The binder covered a surface of a bacterial DUF2442 domain-containing protein that centered on a helix bearing aspartate, tyrosine and methionine side chains. A histidine-containing loop bordered this helix on one side and an aspartate-rich loop on the other. The binder was a nanobody, numbered here sequentially along its chain rather than by an antibody scheme. All structures and effects on binding came from computational prediction, and none was measured experimentally.

Target sequence: MKVYQYKSPTGLFLIKPQANGRWGLWFKDDLLGSYHSAMAAADDVYMQATGDYDWDSLDDVDIPTDISEWEVVAR

Starting nanobody: QLQLVESGGGLVQAGGSMRLSCAASGTISITYMGWHRQAPGKQRELVAKITDGTPSYDDSVKGRFTISRDNTKNTVYLQMNSLKVEDTAVYYCAVKGAPRGSPRYWGQGTQVTVSS

Co-folded model of the target and the binder:
């Protein structure tokens, strides 16, 4: 199963499969949301619409524009 | 500064079609244009996007929805065919500029209601 990783300046993002066929977005061990696809989760990180106050207000950060720019880690 | 004007939306019967438009006013270079939707009681989620000219779709809409962009008008369109009741949601236009850390912009949302 694929797990996606983005090591951001403020913490580690992970996008992991969930048991119900959805994808969980994790930031520093907190589950921020549940998505239909890994692409949708990555998009919320790029658009800074994750619900994490510090990330969503962060300026001047280079963010992967799509899930394809995330690192894939085997699990 | 960027302003977004969404248009389209409304009530349609299942199996029908609808086209949403979102015009961005401004002079900044736009890298990302997309559509998100929020159904009642659900989280807002990506439907389709164009990043640097490449469209991407959520699996739930592939083959039914088509996103396109008119760069001369800075306008993104969402053509929605074979609409289902589960497509009922508020649809938001989303835009982000070219440089890293560029501000994100959201439209005010347009309701799409699909009746059986």
């Amino acid at each position: 199963m694929k797990v996606y990783q983005y090591k951001s300046p403020t913490g580690l993002f992970l996008i992991k499969p969930q048991a119900n066929g959805r994808w969980g977005l994790w930031f520093k061990d907190d589950l921020l949301g549940s998505y239909h696809s890994a692409m949708a989760a990555a998009d919320d990180v790029y658009m800074q619409a994750t619900g994490d106050y510090d990330w969503d207000s962060l300026d001047d950060v280079d963010i992967p524009t799509d899930i394809s720019e995330w690192e894939v880690v085997a699990r | 500064q960027l302003q977004l004007v969404e248009s389209g939306g409304g009530l349609v019967q299942a199996g029908g079609s609808m086209r949403l438009s979102c015009a961005a006013s401004g002079t900044i270079s736009i890298t990302y244009m997309g559509w998100h939707r929020q159904a009642p009681g659900k989280q807002r989620e990506l439907v389709a996007k164009i990043t640097d000219g490449t469209p991407s779709y959520d699996d739930s809409v592939k083959g039914r929805f088509t996103i396109s962009r008119d760069n001369t008008k800075n306008t993104v369109y969402l053509q929605m065919n074979s609409l289902k009741v589960e497509d009922t949601a508020v649809y938001y236009c989303a835009v982000k500029g070219a440089p890293r850390g560029s501000p994100r912009y959201w439209g005010q949302g347009t309701q799409v209601t699909v009746s059986s």

In the starting model, nanobody Y32, H36 and K49 converged on target D43, while nanobody Y32, K96, R104 and W106 gathered around target M47. Framework L46 lay along the target helix, and framework E45 paired with target R22. Each step altered the parent, meaning the best design up to that point, and was judged against it. All changes were in the nanobody.

Step 1, R104W in CDR3, was predicted to diminish binding sharply. The parent's arginine had rested against target M47 and Q48 and donated hydrogen bonds to the backbone of both residues and of target D56. The tryptophan variant could not be placed reliably on the target, so its contacts were unknown. A broad, rigid ring may have fitted poorly against this stretch of backbone. The parent was retained.

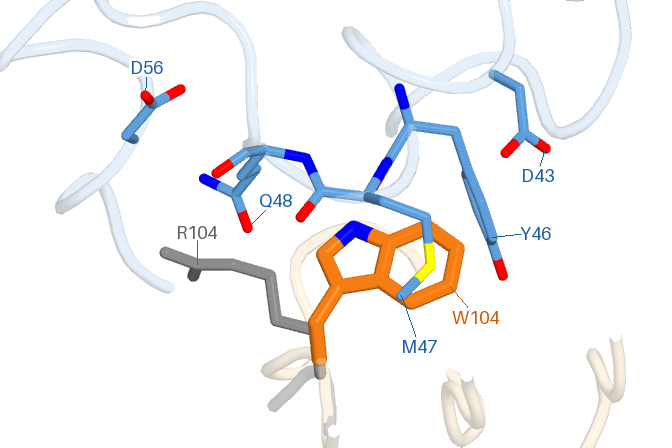
R104W overlaid on the parent's pose near target M47, Q48 and D56, with the old side chain in gray, the new one in orange and target residues in blue. Dashes in these pictures mark polar contacts in a single prediction; the text counts only contacts that most of the models share.

Step 2 combined S56Y in CDR2 with R104L and was computed to be highly unfavorable. Nanobody S56 had only grazed target M39 and D66. Tyrosine added bulk there, while leucine put a branched hydrocarbon where arginine had bonded to the target backbone. No dependable complex emerged, the two effects could not be separated, and both changes were dropped.

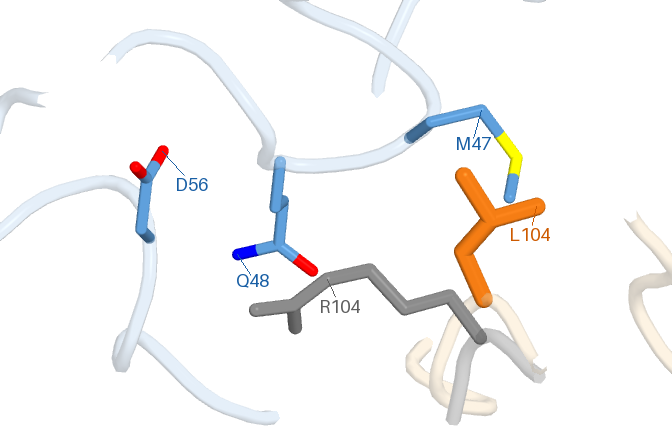
R104L superimposed on the parent's pose beside target M47, Q48 and D56.

In step 3, the CDR3 change K96Y underperformed the parent in silico by a wide margin. The lysine had lain against target Y46 and M47, and the variant had no well-defined binding mode. The site possibly suited a flexible, positively charged chain better than a stiff, neutral ring. Lysine stayed in place.

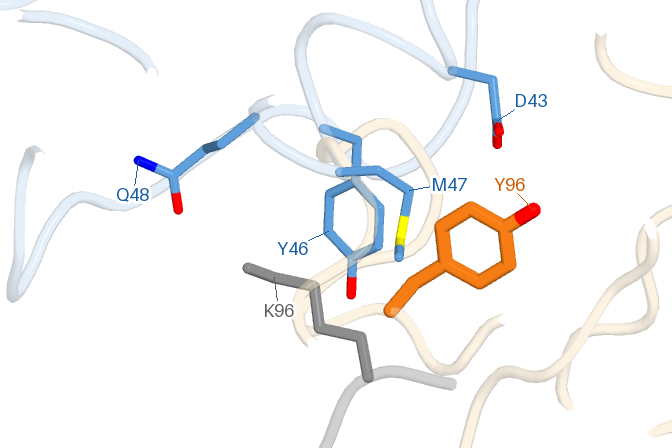
K96Y laid onto the parent's pose, with target D43, Y46, M47 and Q48.

Step 4 paired K49N in CDR2 with R104T and was disfavored by the calculation. Nanobody K49 had formed salt bridges with target D43 and D66 and a hydrogen bond to the backbone of target T65. Asparagine, shorter and uncharged, could not have supplied those salt bridges. However, the variant's placement was uncertain and threonine had also replaced a contact residue, so neither change could be singled out. Neither was kept.

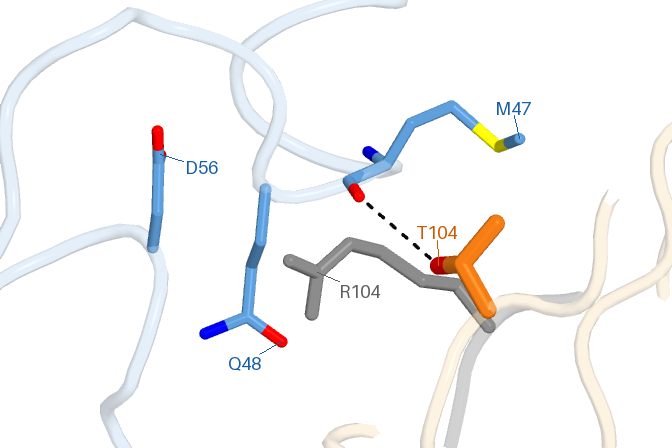
R104T with target M47, Q48 and D56.

Step 5 introduced R104Y, which was predicted to be very harmful and was discarded. No trustworthy arrangement showed what became of the arginine's contacts with target M47, Q48 and D56. Although tyrosine could donate a hydrogen bond, it fared much as tryptophan had, again suggesting that a large aromatic group was the wrong shape for this site.

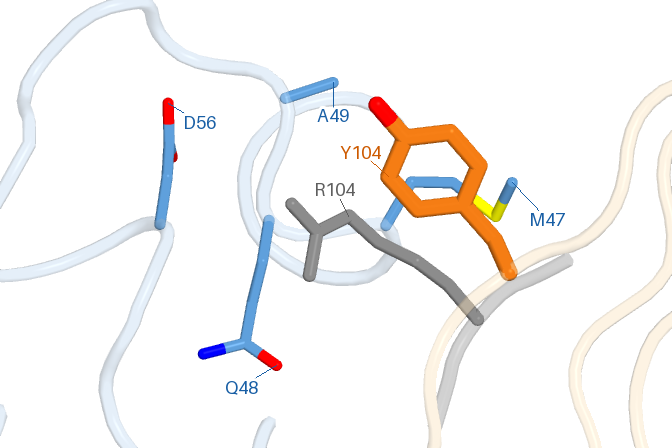
R104Y beside target M47, Q48, A49 and D56.

Step 6, K96R, was predicted to boost binding. Arginine preserved the lysine's packing against target Y46 and M47 and added hydrogen bonds to the backbone of Y46 and to target Q48. Elsewhere, nanobody K49 gained packing against target D66. The guanidinium group probably helped by reaching acceptors at the end of the helix while keeping the charge and the flexible stalk. This variant became the parent.

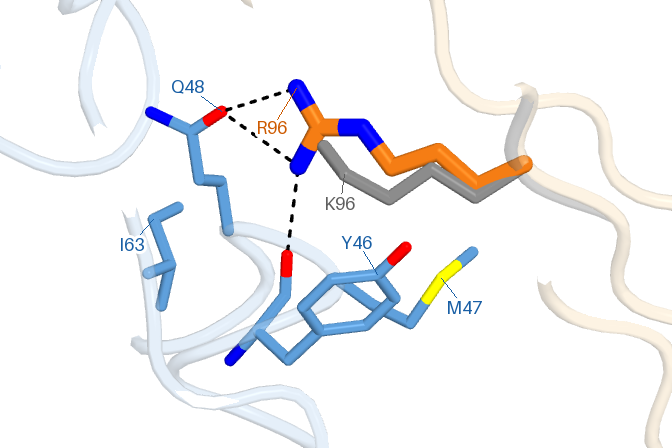
K96R with target Y46, M47, Q48 and I63.

Step 7 made the CDR3 changes V95L and R104H, which together were computed to be unfavorable. Leucine, like valine before it, merely brushed target M47. Histidine still lay against target M47 and Q48 but made none of the arginine's backbone hydrogen bonds, and nanobody R100 lost its packing against target D60. The missing bonds were a plausible cause, although a cost from leucine was not excluded. The pair was set aside.

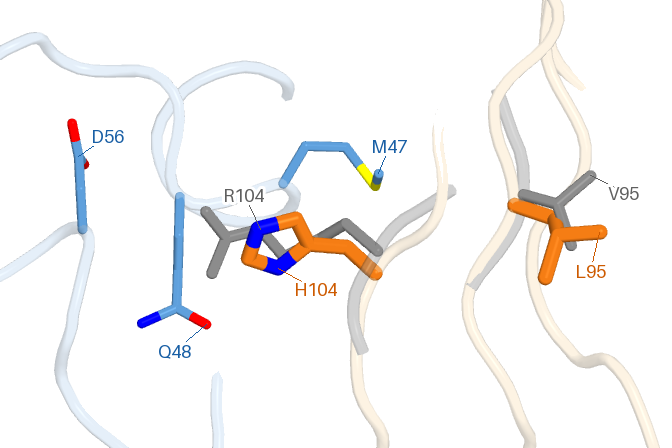
V95L and R104H near target M47, Q48 and D56.

In step 8, S56Y alone underperformed in silico. Where serine had skimmed target M39 and D66, tyrosine settled against M39. Packing was lost elsewhere, however, between nanobody K49 and target D66, nanobody T51 and target T65, and nanobody R100 and target D60. The ring appeared to gain its local contact at the expense of the fit along the acidic loop, and serine was retained.

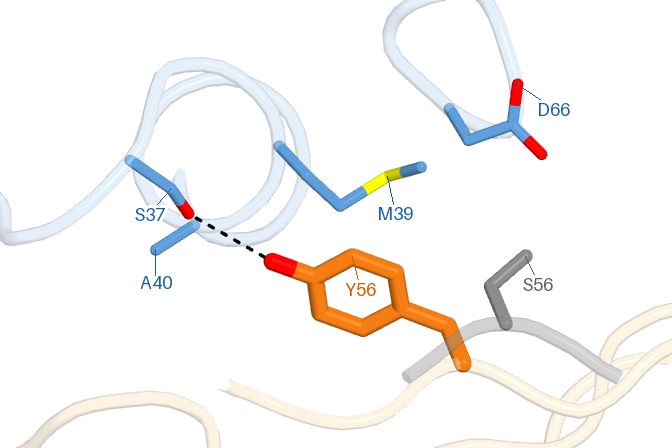
S56Y with target S37, M39, A40 and D66.

Step 9, K49W with R96F, was strongly disfavored by the calculation. The changes removed both the lysine that bridged target D43 and D66 and the arginine that bonded to target Y46 and Q48. The variant had no reliable docking geometry and was rejected. Exchanging positive residues for aromatic ones probably suited this acidic surface poorly, though the share of each change was unknown.

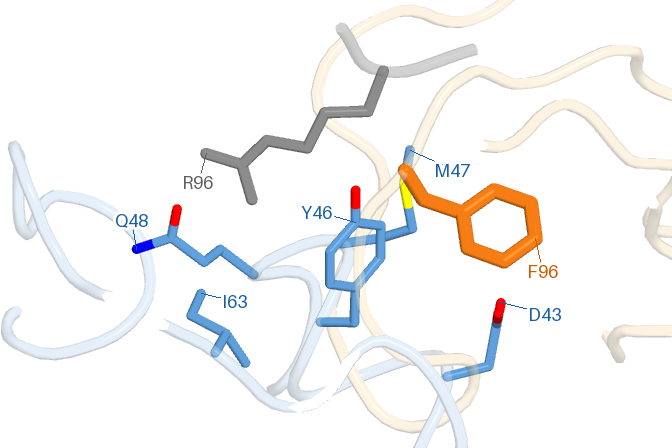
R96F overlaid on the parent's pose near target Y46, M47 and Q48.

Step 10, Y57K in CDR2, was predicted to diminish binding. The tyrosine had made only glancing contact with target M39. Lysine found no consistent partner, and the nanobody sat differently on the target. So slight a contact did not explain the result, although the tyrosine may have supported the local structure of the nanobody. The parent was unchanged.

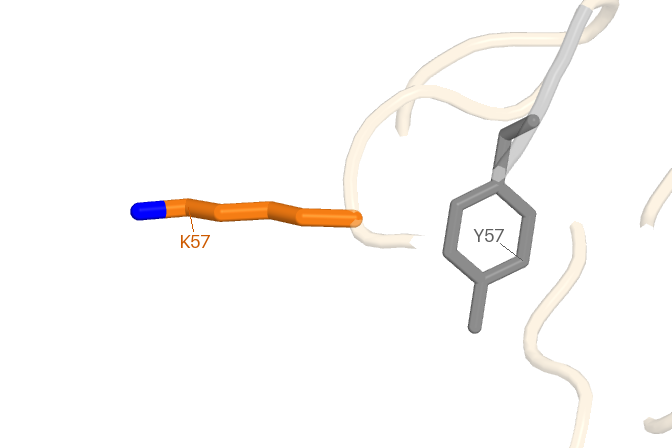
Y57K with the parent laid onto the variant's pose and no target residue close enough to be drawn.

In step 11, the CDR1 change Y32H was computed to be highly unfavorable. The tyrosine had hydrogen-bonded to target D43 while packing against that residue and target Y46 and M47. The histidine variant could not be positioned with confidence and was dropped. Its smaller ring presumably could not both cover the nonpolar patch and reach the aspartate.

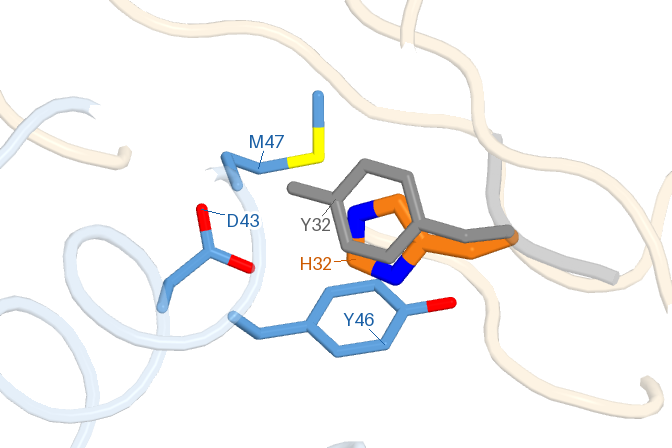
Y32H with target D43, Y46 and M47.

Step 12 joined D58F in CDR2 to R96Q and was predicted to be very harmful. In the parent, nanobody D58 had been in marginal contact with target H36, S37 and M39, and phenylalanine put a large nonpolar group at that edge. Glutamine lacked the charge and reach of the arginine beside target Y46 and Q48. Without a credible model of the complex, either change could have been responsible, and neither was carried forward.

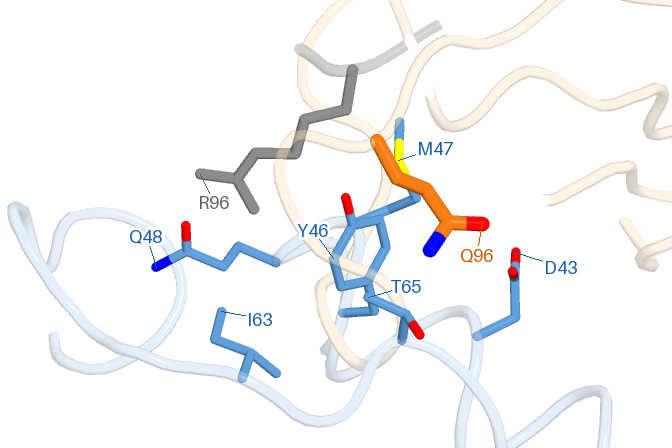
R96Q superimposed on the parent's pose near target Y46, M47, Q48 and I63.

Step 13, S56G, was predicted to be harmless, leaving the design about level with the parent. Glycine still grazed target M39 but no longer target D66. Nanobody K49 lost its salt bridge to target D43, its hydrogen bond to the target T65 backbone and its packing against D66, losses that the outcome did not reflect. The serine side chain thus seemed dispensable, but its removal offered no advantage and was not adopted.

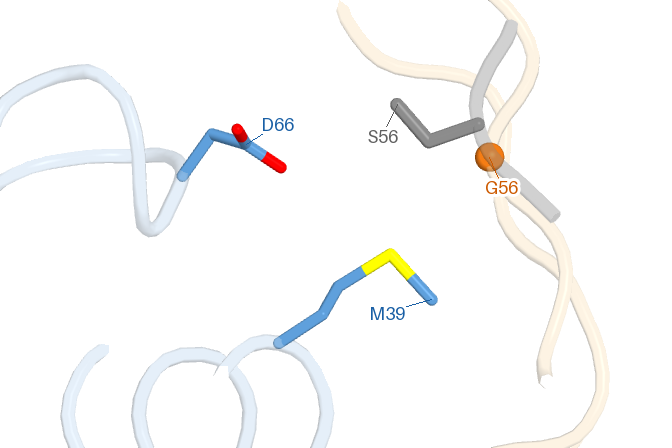
S56G beside target M39 and D66.

Step 14 combined R96Q and R100K in CDR3 and greatly underperformed in silico. Nanobody R100 had stretched along target D60, V61 and D62, forming a salt bridge with D62. Lysine kept that charge but not the flat guanidinium group. The variant's binding mode was unresolved, and it was discarded. Its sharing R96Q with step 12 cast suspicion on the loss of R96, although neither step isolated that change.

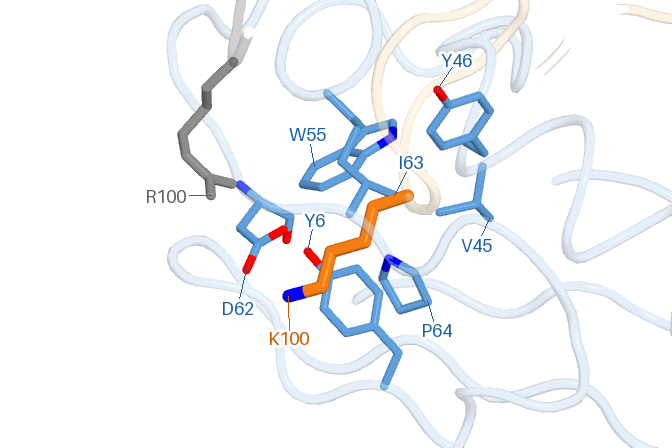
R100K laid onto the parent's pose, with target residues including Y46, D62, I63 and P64.

In step 15, S56I together with the CDR3 change P99D was predicted to diminish binding severely. Serine had been at the fringe of target M39 and D66, proline had made no persistent contact, and the variant gave no dependable structure, so contacts offered little explanation. Isoleucine might have crowded the interface, or aspartate might have loosened CDR3 or been repelled by the acidic loop. The parent was kept.

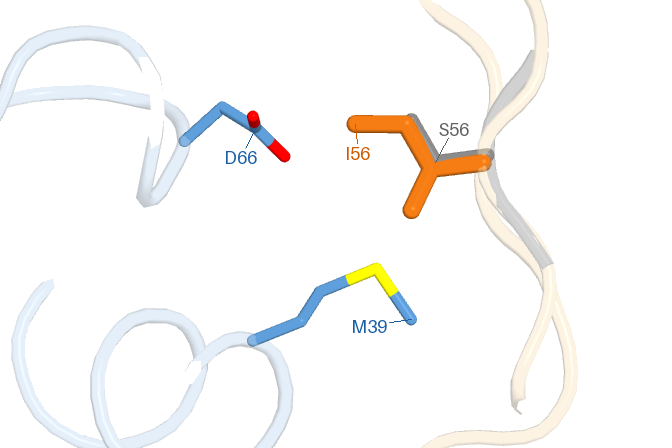
S56I overlaid on the parent's pose near target M39 and D66.

Step 16, G101S with R104S in CDR3, was strongly favored by the calculation. Glycine had lightly touched target D60, whereas S101 had no stable target contact. S104 kept the packing and backbone hydrogen bond to target M47 but gave up the arginine's contacts with target Q48 and D56. Nearby, nanobody P99 now packed against target Y46 and I63, and nanobody R100 exchanged its packing against target V61 and D62 for a hydrogen bond between its own backbone and that of V61. The gain therefore seemed to come from a resettling of CDR3, which either serine or both could have allowed. Both changes passed into the new parent.

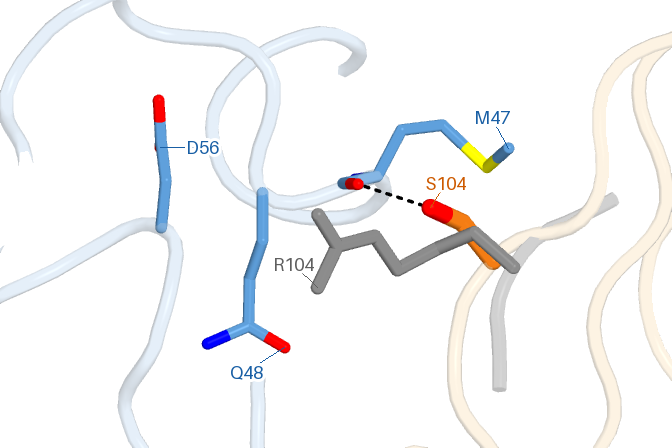
R104S with target M47, Q48 and D56.

Step 17 paired T51V in CDR2 with S104W and was computed to be very unfavorable. Valine removed a hydroxyl from a residue that had just reached target T65, and tryptophan replaced the serine bonded to the backbone of target M47. No reliable complex was obtained. Tryptophan was the likelier cause, given its effect alone in step 1, and both changes were rejected.

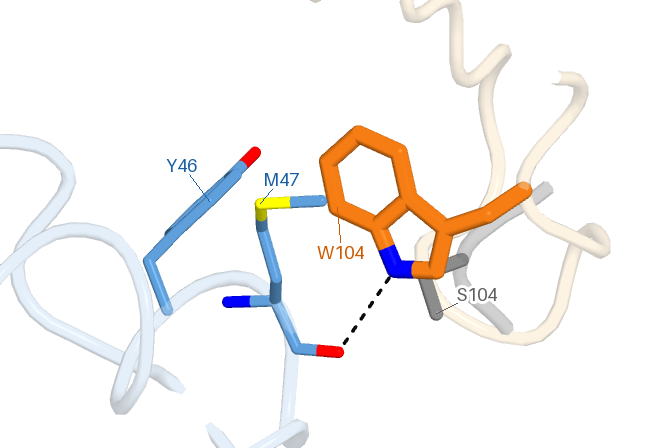
S104W beside target Y46 and M47.

In step 18, Y105A in CDR3 was predicted to be highly harmful. The tyrosine had only skirted target M47, and alanine made no lasting contact, so the direct interactions did not account for the size of the effect. The ring may have braced CDR3 from within the nanobody. Tyrosine was retained.

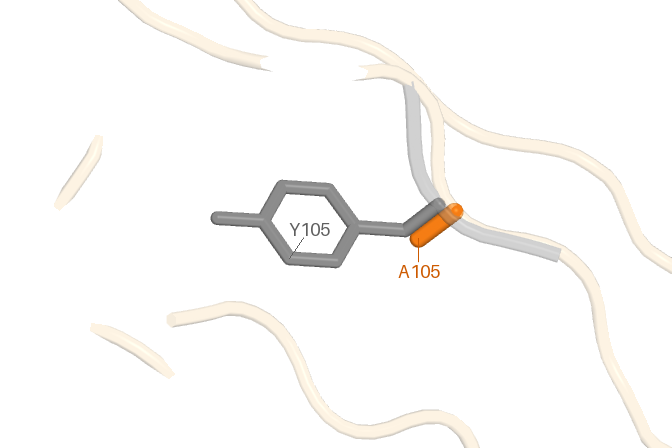
Y105A, with no target residue near enough to be shown.

Step 19, Y32F, was heavily disfavored by the calculation. Phenylalanine still rested against target Y46 and M47 but lost both the hydrogen bond and the packing with target D43. Nanobody K49 also lost its salt bridge to D43, and nanobody P99 no longer packed against target Y46 and I63. Because only a hydroxyl had been removed, that group appeared to help align both the polar cluster around D43 and the neighboring CDR3. The change was not kept.

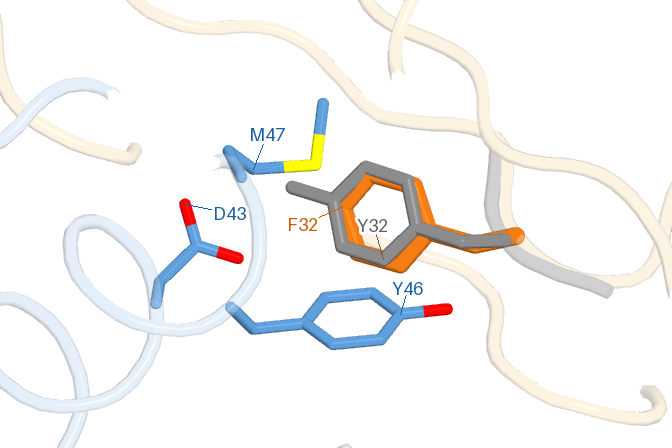
Y32F with target D43, Y46 and M47.

The best design overall was that of step 16, which carried K96R, G101S and R104S. It far outperformed the starting nanobody in silico, and its interface was predicted with confidence.

Final nanobody: QLQLVESGGGLVQAGGSMRLSCAASGTISITYMGWHRQAPGKQRELVAKITDGTPSYDDSVKGRFTISRDNTKNTVYLQMNSLKVEDTAVYYCAVRGAPRSSPSYWGQGTQVTVSS

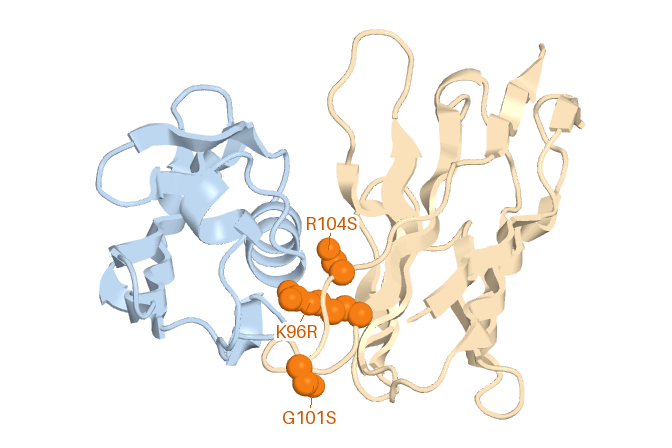
The final complex, with the target in pale blue, the nanobody in pale orange and the side chains that differ from the start as orange spheres.

Taken together, the predictions favored a binder that met target D43 with hydrogen-bond donors and positive charge while covering target Y46 and M47. Nanobody position 32 called for tyrosine, with both its ring and its hydroxyl. Position 96 did best with arginine, which packed against the end of the helix and bonded to target Y46 and Q48. Nanobody K49 paired with target D43 and D66, and nanobody R100 with target D60 and D62, although each was replaced only alongside another change. Framework H36, E45, L46 and W106 completed the modelled interface without being varied.

In CDR3, the calculation preferred serines at 101 and 104 as a pair, with P99 lying against target Y46 and I63 and the R100 backbone bonded to target V61. It disfavored aromatic rings at nanobody positions 96 and 104, added bulk at 56, and every variant lacking the positive charge at 49 or 96. It also favored leaving nanobody Y57 and Y105 in place, even though they scarcely touched the target.